# Substitutions in an antibody Fv against a DUF2493 protein

The target is a DUF2493 domain-containing protein from Clostridiales Family XVII. Incertae Sedis.

Target sequence: MWRIIICGSRHWTDPAPIARVIQALPPDTVVITGGAPGADALAHRLALQRGLRTGVFPAAWATEGRRAGPLRNQRMLEAGADAVYAFRCPGASPGTDHMVRIARAAHVPVRVITPDLPEPQGDTPLTAR

Starting Fv, numbered sequentially along each chain: VH: EVQLVESGAEVKKPGSSVKVSCKASGGDFSDQDISWVRQAPGQGLEWMGRILVIFDTARYAQKFQGRVTITADESTSTAYMELSSLRSEDTAVYYCARLDSRRDILGFDYWGQGTTVTVSS VL: QSALTQPASVSGSLGQSVTISCTGTSSEIGNLGYGSWYQQHPGKAPNLMIYDTIRASGVSNRFSGSKSGNTASLTISGLQAEDEADYYCSSSTKNNGYVFGGGTKLTVL

Here is the predicted structure of the unmutated complex.
């Protein structure tokens, strides 16, 4: 079975890009998530809806404190991963960026996906960008 | 519709390498999970390995680990299998085959026509 | 040998039914990929007939798959001459690979 990590920003809200990725996965895939809100929660739910196997690696905040996220990401990789999808919102996303960095350092391929949502510009009169 | 077309037959000497190609047409090549399966004369099917094209990530059967390399080139929609340190027992027909990732089919639904590789002195 | 065991040969007369068995260990047989069957005519690539007990698209309803415990079965009813071929079962493995059974030659008498 392929072991595919799906992670991303805790502020990710659009299920459609995650659903497209999950529908393209081989049917013998285990979807691995970190149990965070946002991309992790959506990926877990959508993988279950497709009938894929899942694994959840929650962060141990009570015992590991501010290191819980990075330590959980390391445990996810050490359990075995063939690839990573990272659904990253603009702005700060330190948990997602940590997963991407350690996966690349371990020679695990990564695809970073950003939202395709239009963002209002403050005083900008054009929306063509 | 996906079609898989393999490269032509090859005759090789022991100790050399062979690289068989598998050109996919139809569908989105990036989404494909391509396996290589061989069949020695009068013998059964033997799975060698697979590649998940979008990640360029391959897995190999333990028997072939260290001798087989599976790759993909998205620009040409072509997968490759290279087998090194060839021996006479590597004489076989080599198939590429697809696992249908978008239809929940747990089987190889498309096969190449097969490439005969003969290893002889 | 293969982790999947099939009989080397089976035979049946035109119009009859035959069943081909495929048995593996529980540690190597998962729900995903278990009970898949391929037909292979001489000189041809294998053709997917059954995946996880479901008929592949375009396959005659004379072919049916079932599974119980560590054994999958392919049943062919109303045998026809063109059913004479080699049949392989397959399953996923622990190492995230695939394995085929040794194959069964079906002879139609």
């Amino acid at each position: 079975m392929w072991r595919i990590i799906i992670c991303g920003s805790r502020h990710w809200t659009d299920p459609a890009p995650i659903a497209r990725v999950i529908q393209a996965l081989p049917p013998d895939t285990v979807v691995i998530t970190g149990g965070a809100p946002g991309a992790d929660a959506l990926a877990h739910r959508l993988a279950l809806q497709r009938g894929l196997r899942t694994g959840v690696f929650p962060a141990a905040w009570a015992t590991e404190g501010r290191r819980a996220g990075p330590l959980r990401n390391q445990r996810m990789l050490e359990a075995g991963a063939d690839a990573v999808y990272a659904f990253r919102c603009p702005g700060a996303s330190p948990g997602t960026d940590h997963m991407v960095r350690i996966a690349r350092a371990a020679h695990v391929p990564v695809r970073v996906i950003t939202p395709d949502l239009p963002e209002p510009q403050g005083d900008t009169p054009l929306t063509a960008r | 519709e996906v079609q898989l077309v393999e490269s032509g037959a090859e005759v090789k000497k022991p100790g050399s390498s062979v690289k068989v190609s598998c050109k996919a047409s139809g569908g989105d090549f990036s989404d494909q999970d391509i396996s290589w399966v061989r069949q020695a004369p009068g013998q059964g099917l033997e799975w060698m390995g697979r590649i998940l094209v979008i990640f360029d990530t391959a897995r190999y059967a333990q028997k072939f680990q260290g001798r087989v390399t599976i790759t993909a080139d998205e620009s040409t929609s072509t997968a490759y299998m290279e087998l090194s340190s060839l021996r006479s027992e590597d004489t076989a027909v080599y198939y590429c085959a697809r696992l249908d990732s978008r239809r929940d089919i747990l089987g190889f639904d498309y096969w190449g026509q097969g490439t005969t590789v003969t290893v002889s002195s | 040998q293969s982790a999947l065991t099939q009989p080397a040969s089976v035979s049946g007369s035109l119009g009859q039914s035959v069943t081909i068995s495929c048995t593996g260990t529980s540690s190597e047989i998962g729900n995903l990929g278990y009970g898949s069957w391929y037909q292979q005519h001489p000189g041809k690539a294998p053709n997917l007939m059954i995946y996880d007990t479901i008929r592949a698209s375009g396959v005659s309803n004379r072919f049916s798959g079932s599974k119980s415990g560590n054994t999958a079965s392919l049943t062919i009813s109303g045998l026809q001459a063109e059913d004479e071929a080699d049949y392989y079962c397959s399953s996923s493995t622990k190492n995230n690979g695939y394995v085929f059974g040794g194959g069964t030659k079906l002879t139609v008498l």

All structures and binding outcomes here are computational predictions, and none comes from an experiment.

## Trial 1: light G33D

What happens when a glycine in CDR-L1 becomes an aspartate?

Result: A predicted gain. Light Gly33 makes no lasting contact with the target, whereas Asp33 forms a salt bridge with target Arg53, a loop residue. Heavy Leu106 also gains packing against target Asp28. Giving the positive arginine a negative partner is the likeliest source of the improvement, and G33D joins the parent sequence.

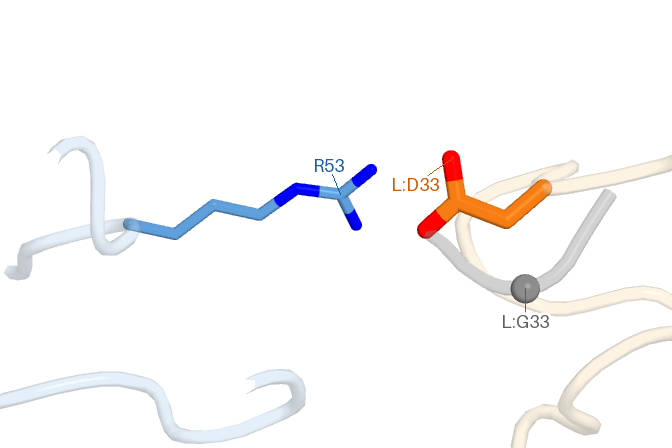
Light G33D beside target Arg53, with the old binder laid onto the new pose, the old side chain in gray, the new one in orange and the target in blue. Throughout, dashed lines are the polar contacts of just the one model drawn; only those that persist from model to model count as bonds in the text.

## Trial 2: heavy R59Y

Can tyrosine stand in for an arginine in CDR-H2?

Result: The variant ranks far lower than the parent sequence. Heavy Arg59 lies against target Trp2 and forms a salt bridge with target Asp82. The variant has no reliable modelled pose, so the explanation rests on what is removed: tyrosine might still pack against a tryptophan, but it cannot supply the positive charge. Arginine stays.

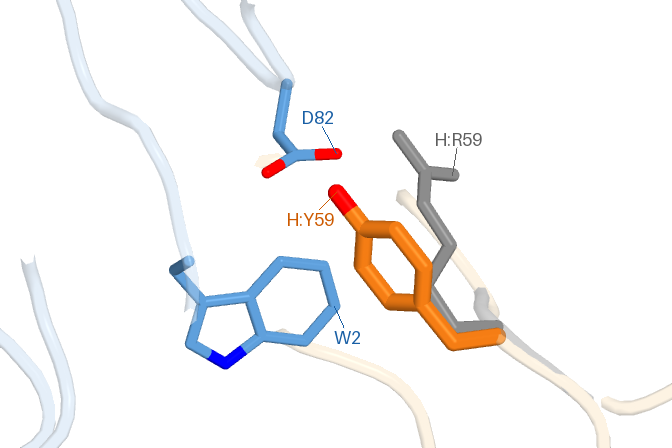
Heavy R59Y, overlaid on the earlier design's pose, with target Trp2 and Asp82.

## Trial 3: light N31I

How does a hydrophobic isoleucine compare with a polar asparagine in CDR-L1?

Result: The two rank about the same. Neither residue touches the target consistently, which probably explains why the change in chemistry matters so little. The parent sequence keeps light Asn31.

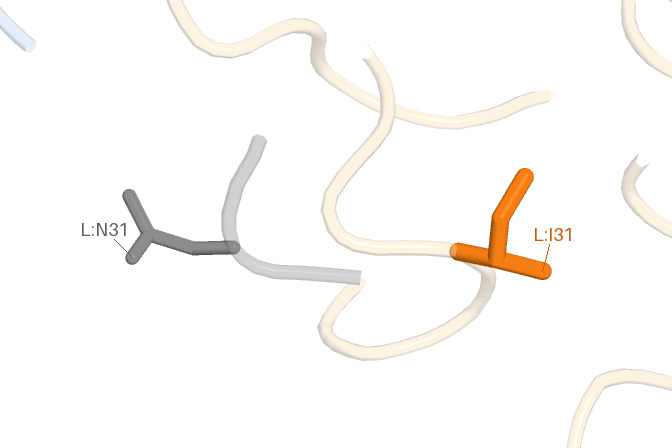
Light N31I, with the old binder laid onto the new pose and no target residue near enough to draw.

## Trial 4: light G97N

What does replacing a CDR-L3 glycine with asparagine do?

Result: The substitution is expected to help, and it is carried forward. Light position 97 has no steady contact with the target before or after, so the contacts do not explain the gain. Asparagine allows fewer backbone conformations than glycine and might steady the loop, but that is conjecture.

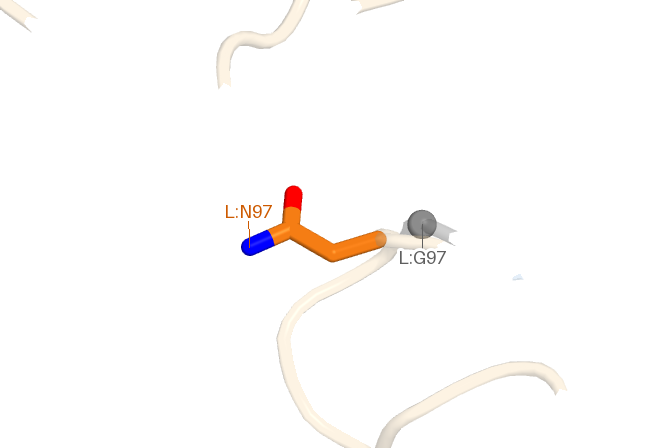
Light G97N, with no target residue close enough to be shown.

## Trial 5: heavy L99N

What if a CDR-H3 leucine becomes a polar residue of similar size?

Result: Predicted binding is essentially unchanged. Heavy Leu99 only grazes target Pro27 and Asp28, while Asn99 packs against Pro27. That closer contact brings no clear advantage, suggesting that either chemistry is tolerated here. Leucine remains in the parent sequence.

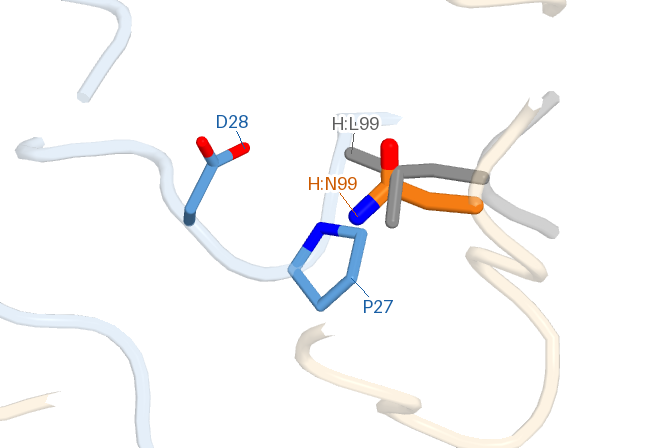
Heavy L99N next to target Pro27 and Asp28.

## Trial 6: heavy D31S

How does the design respond to a smaller, neutral serine in CDR-H1?

Result: It scores below the parent sequence and is set aside. Heavy Asp31 packs against Ala24 in a target helix, and serine only brushes that residue. The shorter side chain may give up useful contact, although the loss of charge could also matter.

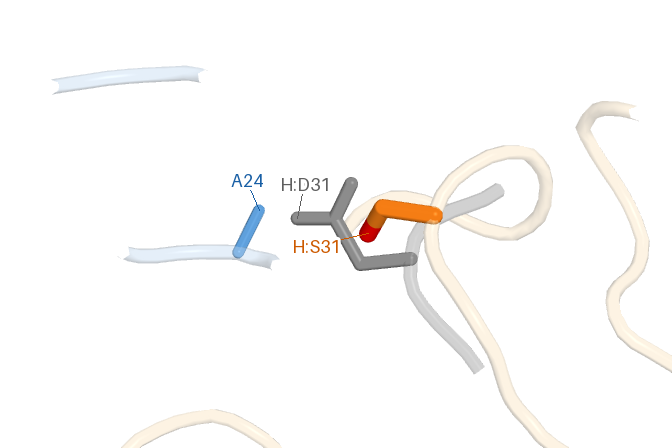
Heavy D31S beside target Ala24.

## Trial 7: heavy D33S/T57I/S101Y

What comes of making one substitution in each heavy-chain CDR?

Result: A large predicted loss. In the parent sequence, heavy Asp33 hydrogen-bonds to target Trp2 and rests against target Pro26, while heavy Thr57 packs against the same tryptophan. Heavy Ser101 hydrogen-bonds to the backbone of target Ala24 and, through its own backbone, to target Arg50.

The variant cannot be placed on the target with confidence. Any of these contacts may be disturbed, and this trial cannot assign blame among the three substitutions. None is kept from it.

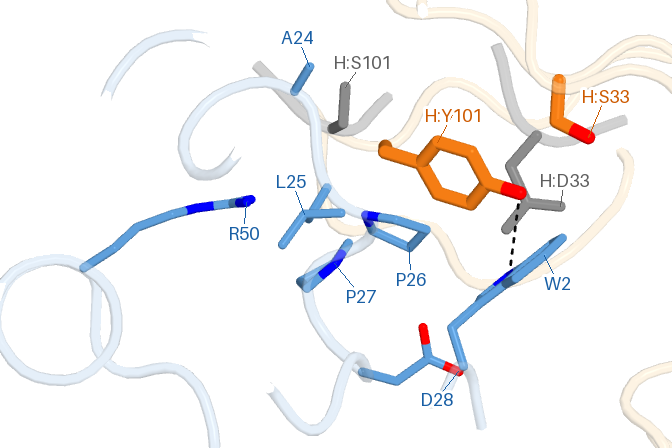
Heavy D33S and S101Y among target residues including Trp2, Ala24, Pro26 and Arg50.

## Trial 8: heavy D33K

What is the effect of reversing a charge in CDR-H1?

Result: Lysine is predicted to destabilize the complex severely. Heavy Asp33 sits near the similarly charged target Asp28, so a positive residue looks attractive on paper, yet no dependable pose emerges. The short aspartate's hydrogen bond to target Trp2 and its fit against Pro26 probably outweigh any repulsion. The parent sequence is unchanged.

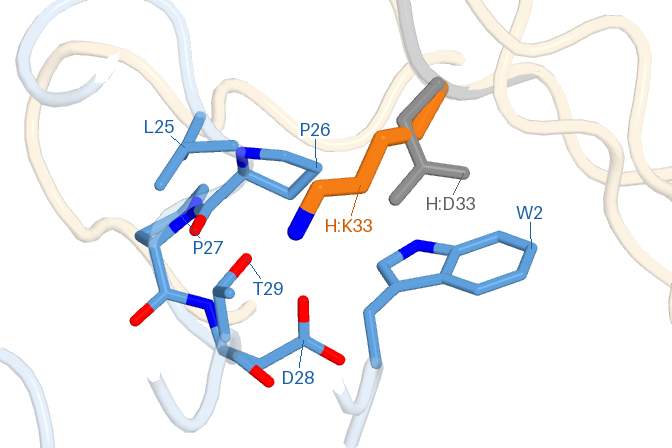
Heavy D33K, laid onto the earlier design's pose, near target Trp2, Pro26 and Asp28.

## Trial 9: heavy D33F/R50W/L52V

How do two aromatic residues and a smaller aliphatic one fare across CDR-H1 and CDR-H2?

Result: The combination scores far below the parent sequence and is dropped. All three original residues contact target Trp2. Heavy Asp33 and Leu52 also meet target Pro26, and heavy Arg50 forms a salt bridge with target Asp28. The variant's binding position is unresolved. Two bulky rings may crowd the tryptophan while removing polar bonds, though the individual effects cannot be separated.

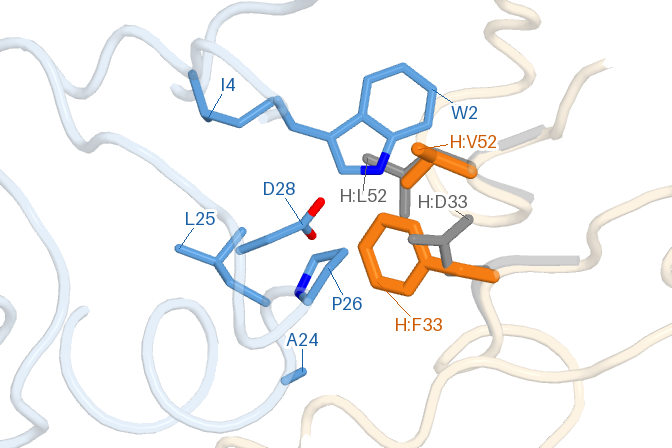
Heavy D33F and L52V, overlaid on the earlier design's pose, near target Trp2, Pro26 and Asp28.

## Trial 10: heavy D31I

Does a branched hydrophobic side chain suit this CDR-H1 position?

Result: Isoleucine is expected to hurt badly. Heavy Asp31 packs against target Ala24, seemingly a natural partner for a nonpolar residue, but the variant yields no trustworthy pose. With serine also ranking lower, aspartate's charge or shape appears to matter in a way this contact does not fully explain. Aspartate stays.

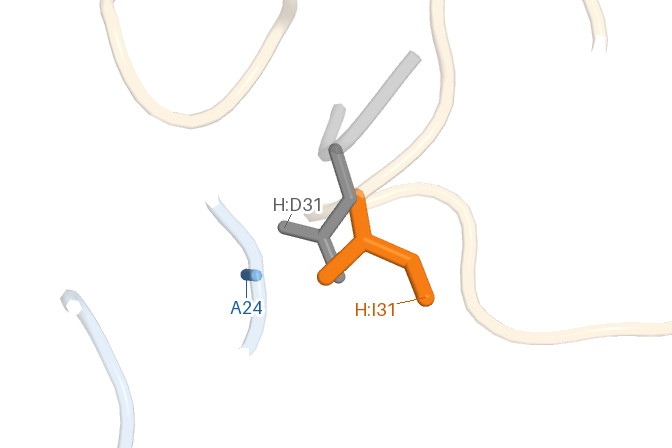
Heavy D31I with target Ala24.

## Trial 11: heavy R50N

What happens when a long, charged CDR-H2 residue becomes a short amide?

Result: The variant ranks far lower and is not retained. Heavy Asn50 still packs against target Trp2 but loses arginine's salt bridge to target Asp28. Elsewhere, heavy Phe55 loses contact with target Val84, and light Asn96 trades its packing and hydrogen bond with target Trp2 for a backbone hydrogen bond with target Met1. The missing salt bridge is the most plausible cause, perhaps because it also aligns the surrounding interface.

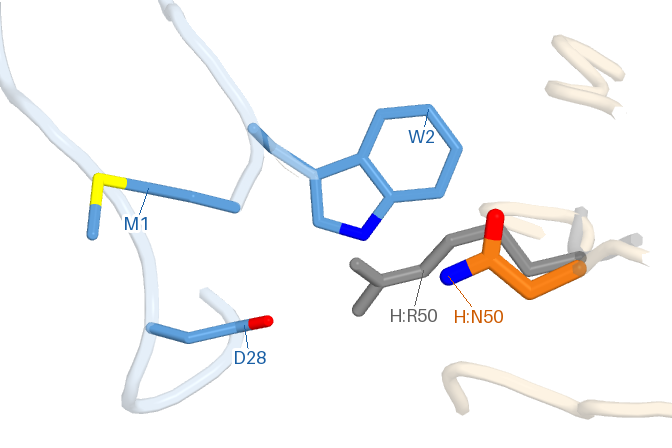
Heavy R50N with target Met1, Trp2 and Asp28.

## Trial 12: heavy R50L/I51L/R59S

How does CDR-H2 respond when two arginines turn neutral and an isoleucine becomes leucine?

Result: The predicted loss is large, and the parent sequence stands. The substitutions remove the charges that pair with target Asp28 and Asp82, from side chains that also pack against target Trp2. Heavy Ile51 only skims that tryptophan. No convincing pose is found, in line with the losses from replacing either arginine alone, and the part played by I51L is unknown.

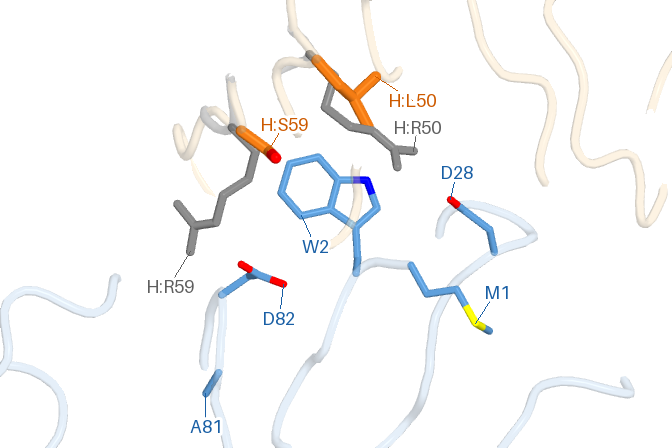
Heavy R50L and R59S, laid onto the earlier design's pose, near target Trp2, Asp28 and Asp82.

## Trial 13: heavy S101Y

What does this CDR-H3 tyrosine do as the only substitution?

Result: It scores far below the parent sequence, and the variant is set aside. The hydroxyl of heavy Ser101 hydrogen-bonds to the backbone of target Ala24, and the much longer tyrosine is unlikely to reproduce that geometry. The ring may also be hard to accommodate in this particular sequence, though without a reliable pose that remains an inference.

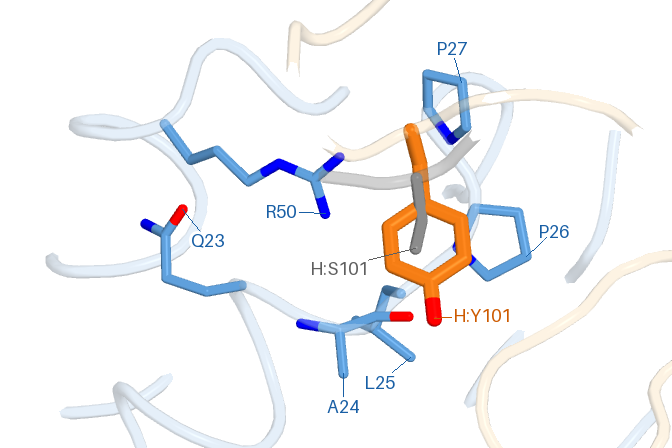
Heavy S101Y, overlaid on the earlier design's pose, with target Gln23 through Pro27 and Arg50.

## Trial 14: heavy F55L

Can leucine take the place of a phenylalanine in CDR-H2?

Result: The substitution is predicted to destabilize the complex greatly. Heavy Phe55 covers target strand residues Ala83, Val84, Tyr85 and Arg111, along with the loop residue Pro109. With leucine, the binder's placement becomes uncertain. Hydrophobicity alone seems insufficient, and this broad patch probably needs the ring's flat surface. Phenylalanine is retained.

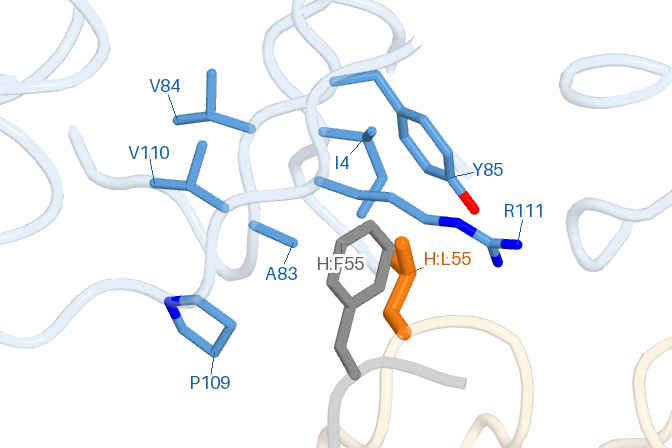
Heavy F55L among target residues including Ala83, Val84, Tyr85, Pro109 and Arg111.

## Trial 15: heavy S101Y with light G35V/S92T

What happens when the CDR-H3 tyrosine is combined with valine in CDR-L1 and threonine in CDR-L3?

Result: The combination ranks higher, and all three substitutions enter the parent sequence. Heavy Tyr101 replaces serine's hydrogen bond to target Ala24 with packing and keeps the backbone hydrogen bond to target Arg50. Light position 35 still makes no steady target contact, and light position 92 still only grazes target Met1.

Nearby contacts shift too. Heavy Thr57 moves from target Trp2 to Pro109, heavy Leu99 gains packing against target Asp28, and light Asn96 exchanges its contacts with target Trp2 for a backbone hydrogen bond with Met1.

Since S101Y alone is a large predicted loss in the same background, one or both light-chain substitutions change the outcome. They may reposition the loops so that the ring fits, but their own target contacts do not explain the effect.

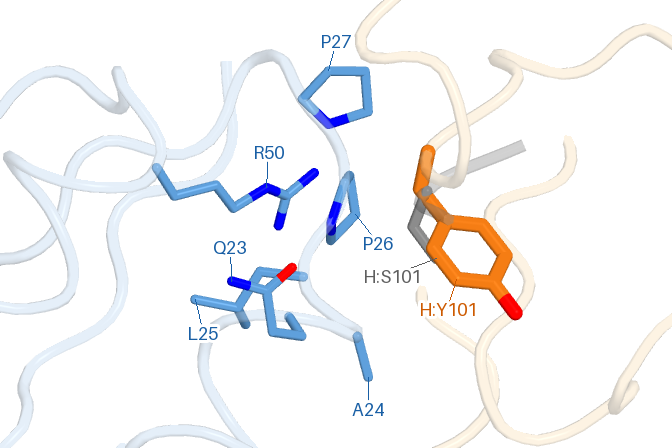
Heavy S101Y with target Gln23 through Pro27 and Arg50.

## Trial 16: light Y34L

How does leucine compare with tyrosine in CDR-L1?

Result: Leucine brings a large predicted loss and is not adopted. Light Tyr34 packs against target Met1, Asp28 and Arg53 and also hydrogen-bonds to that arginine. The variant has no well-defined pose, plausibly because leucine lacks both the ring's reach and the hydroxyl group.

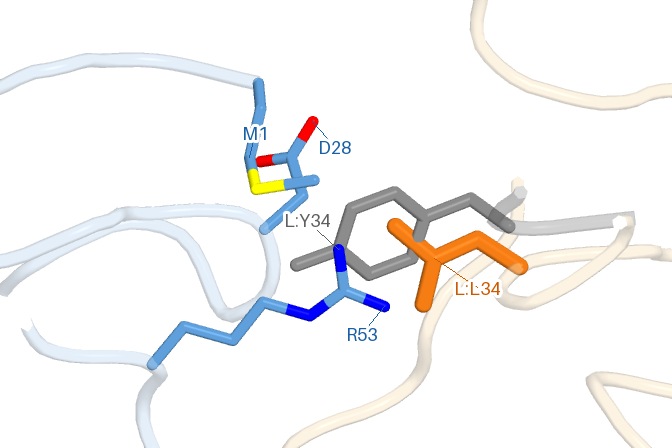
Light Y34L with target Met1, Asp28 and Arg53.

## The final design: heavy S101Y with light G33D/G35V/S92T/G97N

The best design is the one from trial 15. It ranks far higher than the starting Fv, and its interface is predicted with confidence.

Final sequence: VH: EVQLVESGAEVKKPGSSVKVSCKASGGDFSDQDISWVRQAPGQGLEWMGRILVIFDTARYAQKFQGRVTITADESTSTAYMELSSLRSEDTAVYYCARLDYRRDILGFDYWGQGTTVTVSS VL: QSALTQPASVSGSLGQSVTISCTGTSSEIGNLDYVSWYQQHPGKAPNLMIYDTIRASGVSNRFSGSKSGNTASLTISGLQAEDEADYYCSSTTKNNNYVFGGGTKLTVL

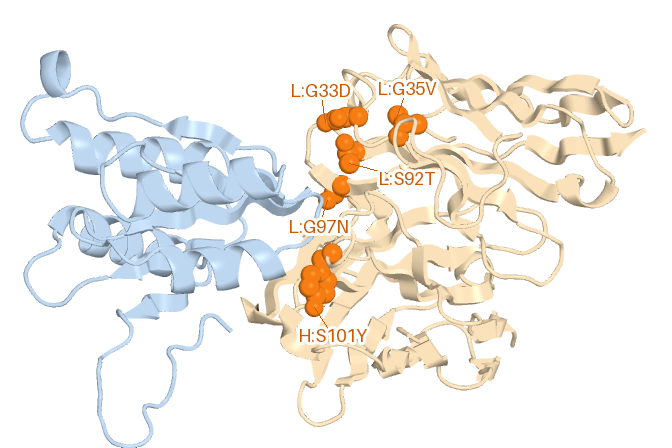
The whole final complex, with the target in pale blue, the binder in pale orange and the side chains that differ from the start as orange spheres.

## What this target wants from a binder

The predictions favor a close fit around target Trp2 from heavy Asp33, Arg50, Leu52 and Arg59, with the short aspartate providing a hydrogen bond. They also favor complementary charges: heavy Arg50 and Arg59 for target Asp28 and Asp82, and light Asp33 for target Arg53. Heavy Asp104 pairs with target Arg50 as well, although no trial tests it.

Aromatic side chains are preferred over leucine at heavy Phe55, on the target's strands, and at light Tyr34, beside target Arg53. Against target Ala24, the predictions favor aspartate at heavy position 31, and they favor tyrosine at heavy position 101 only in the company of light G35V/S92T. Away from direct contact, asparagine is preferred to glycine at light position 97.

The changes to avoid are neutralizing either CDR-H2 arginine, reversing the charge of heavy Asp33, trading the contact rings for leucine, and replacing heavy Asp31 with serine or isoleucine. Heavy S101Y should not be separated from its light-chain partners, because its predicted value depends on the sequence around it.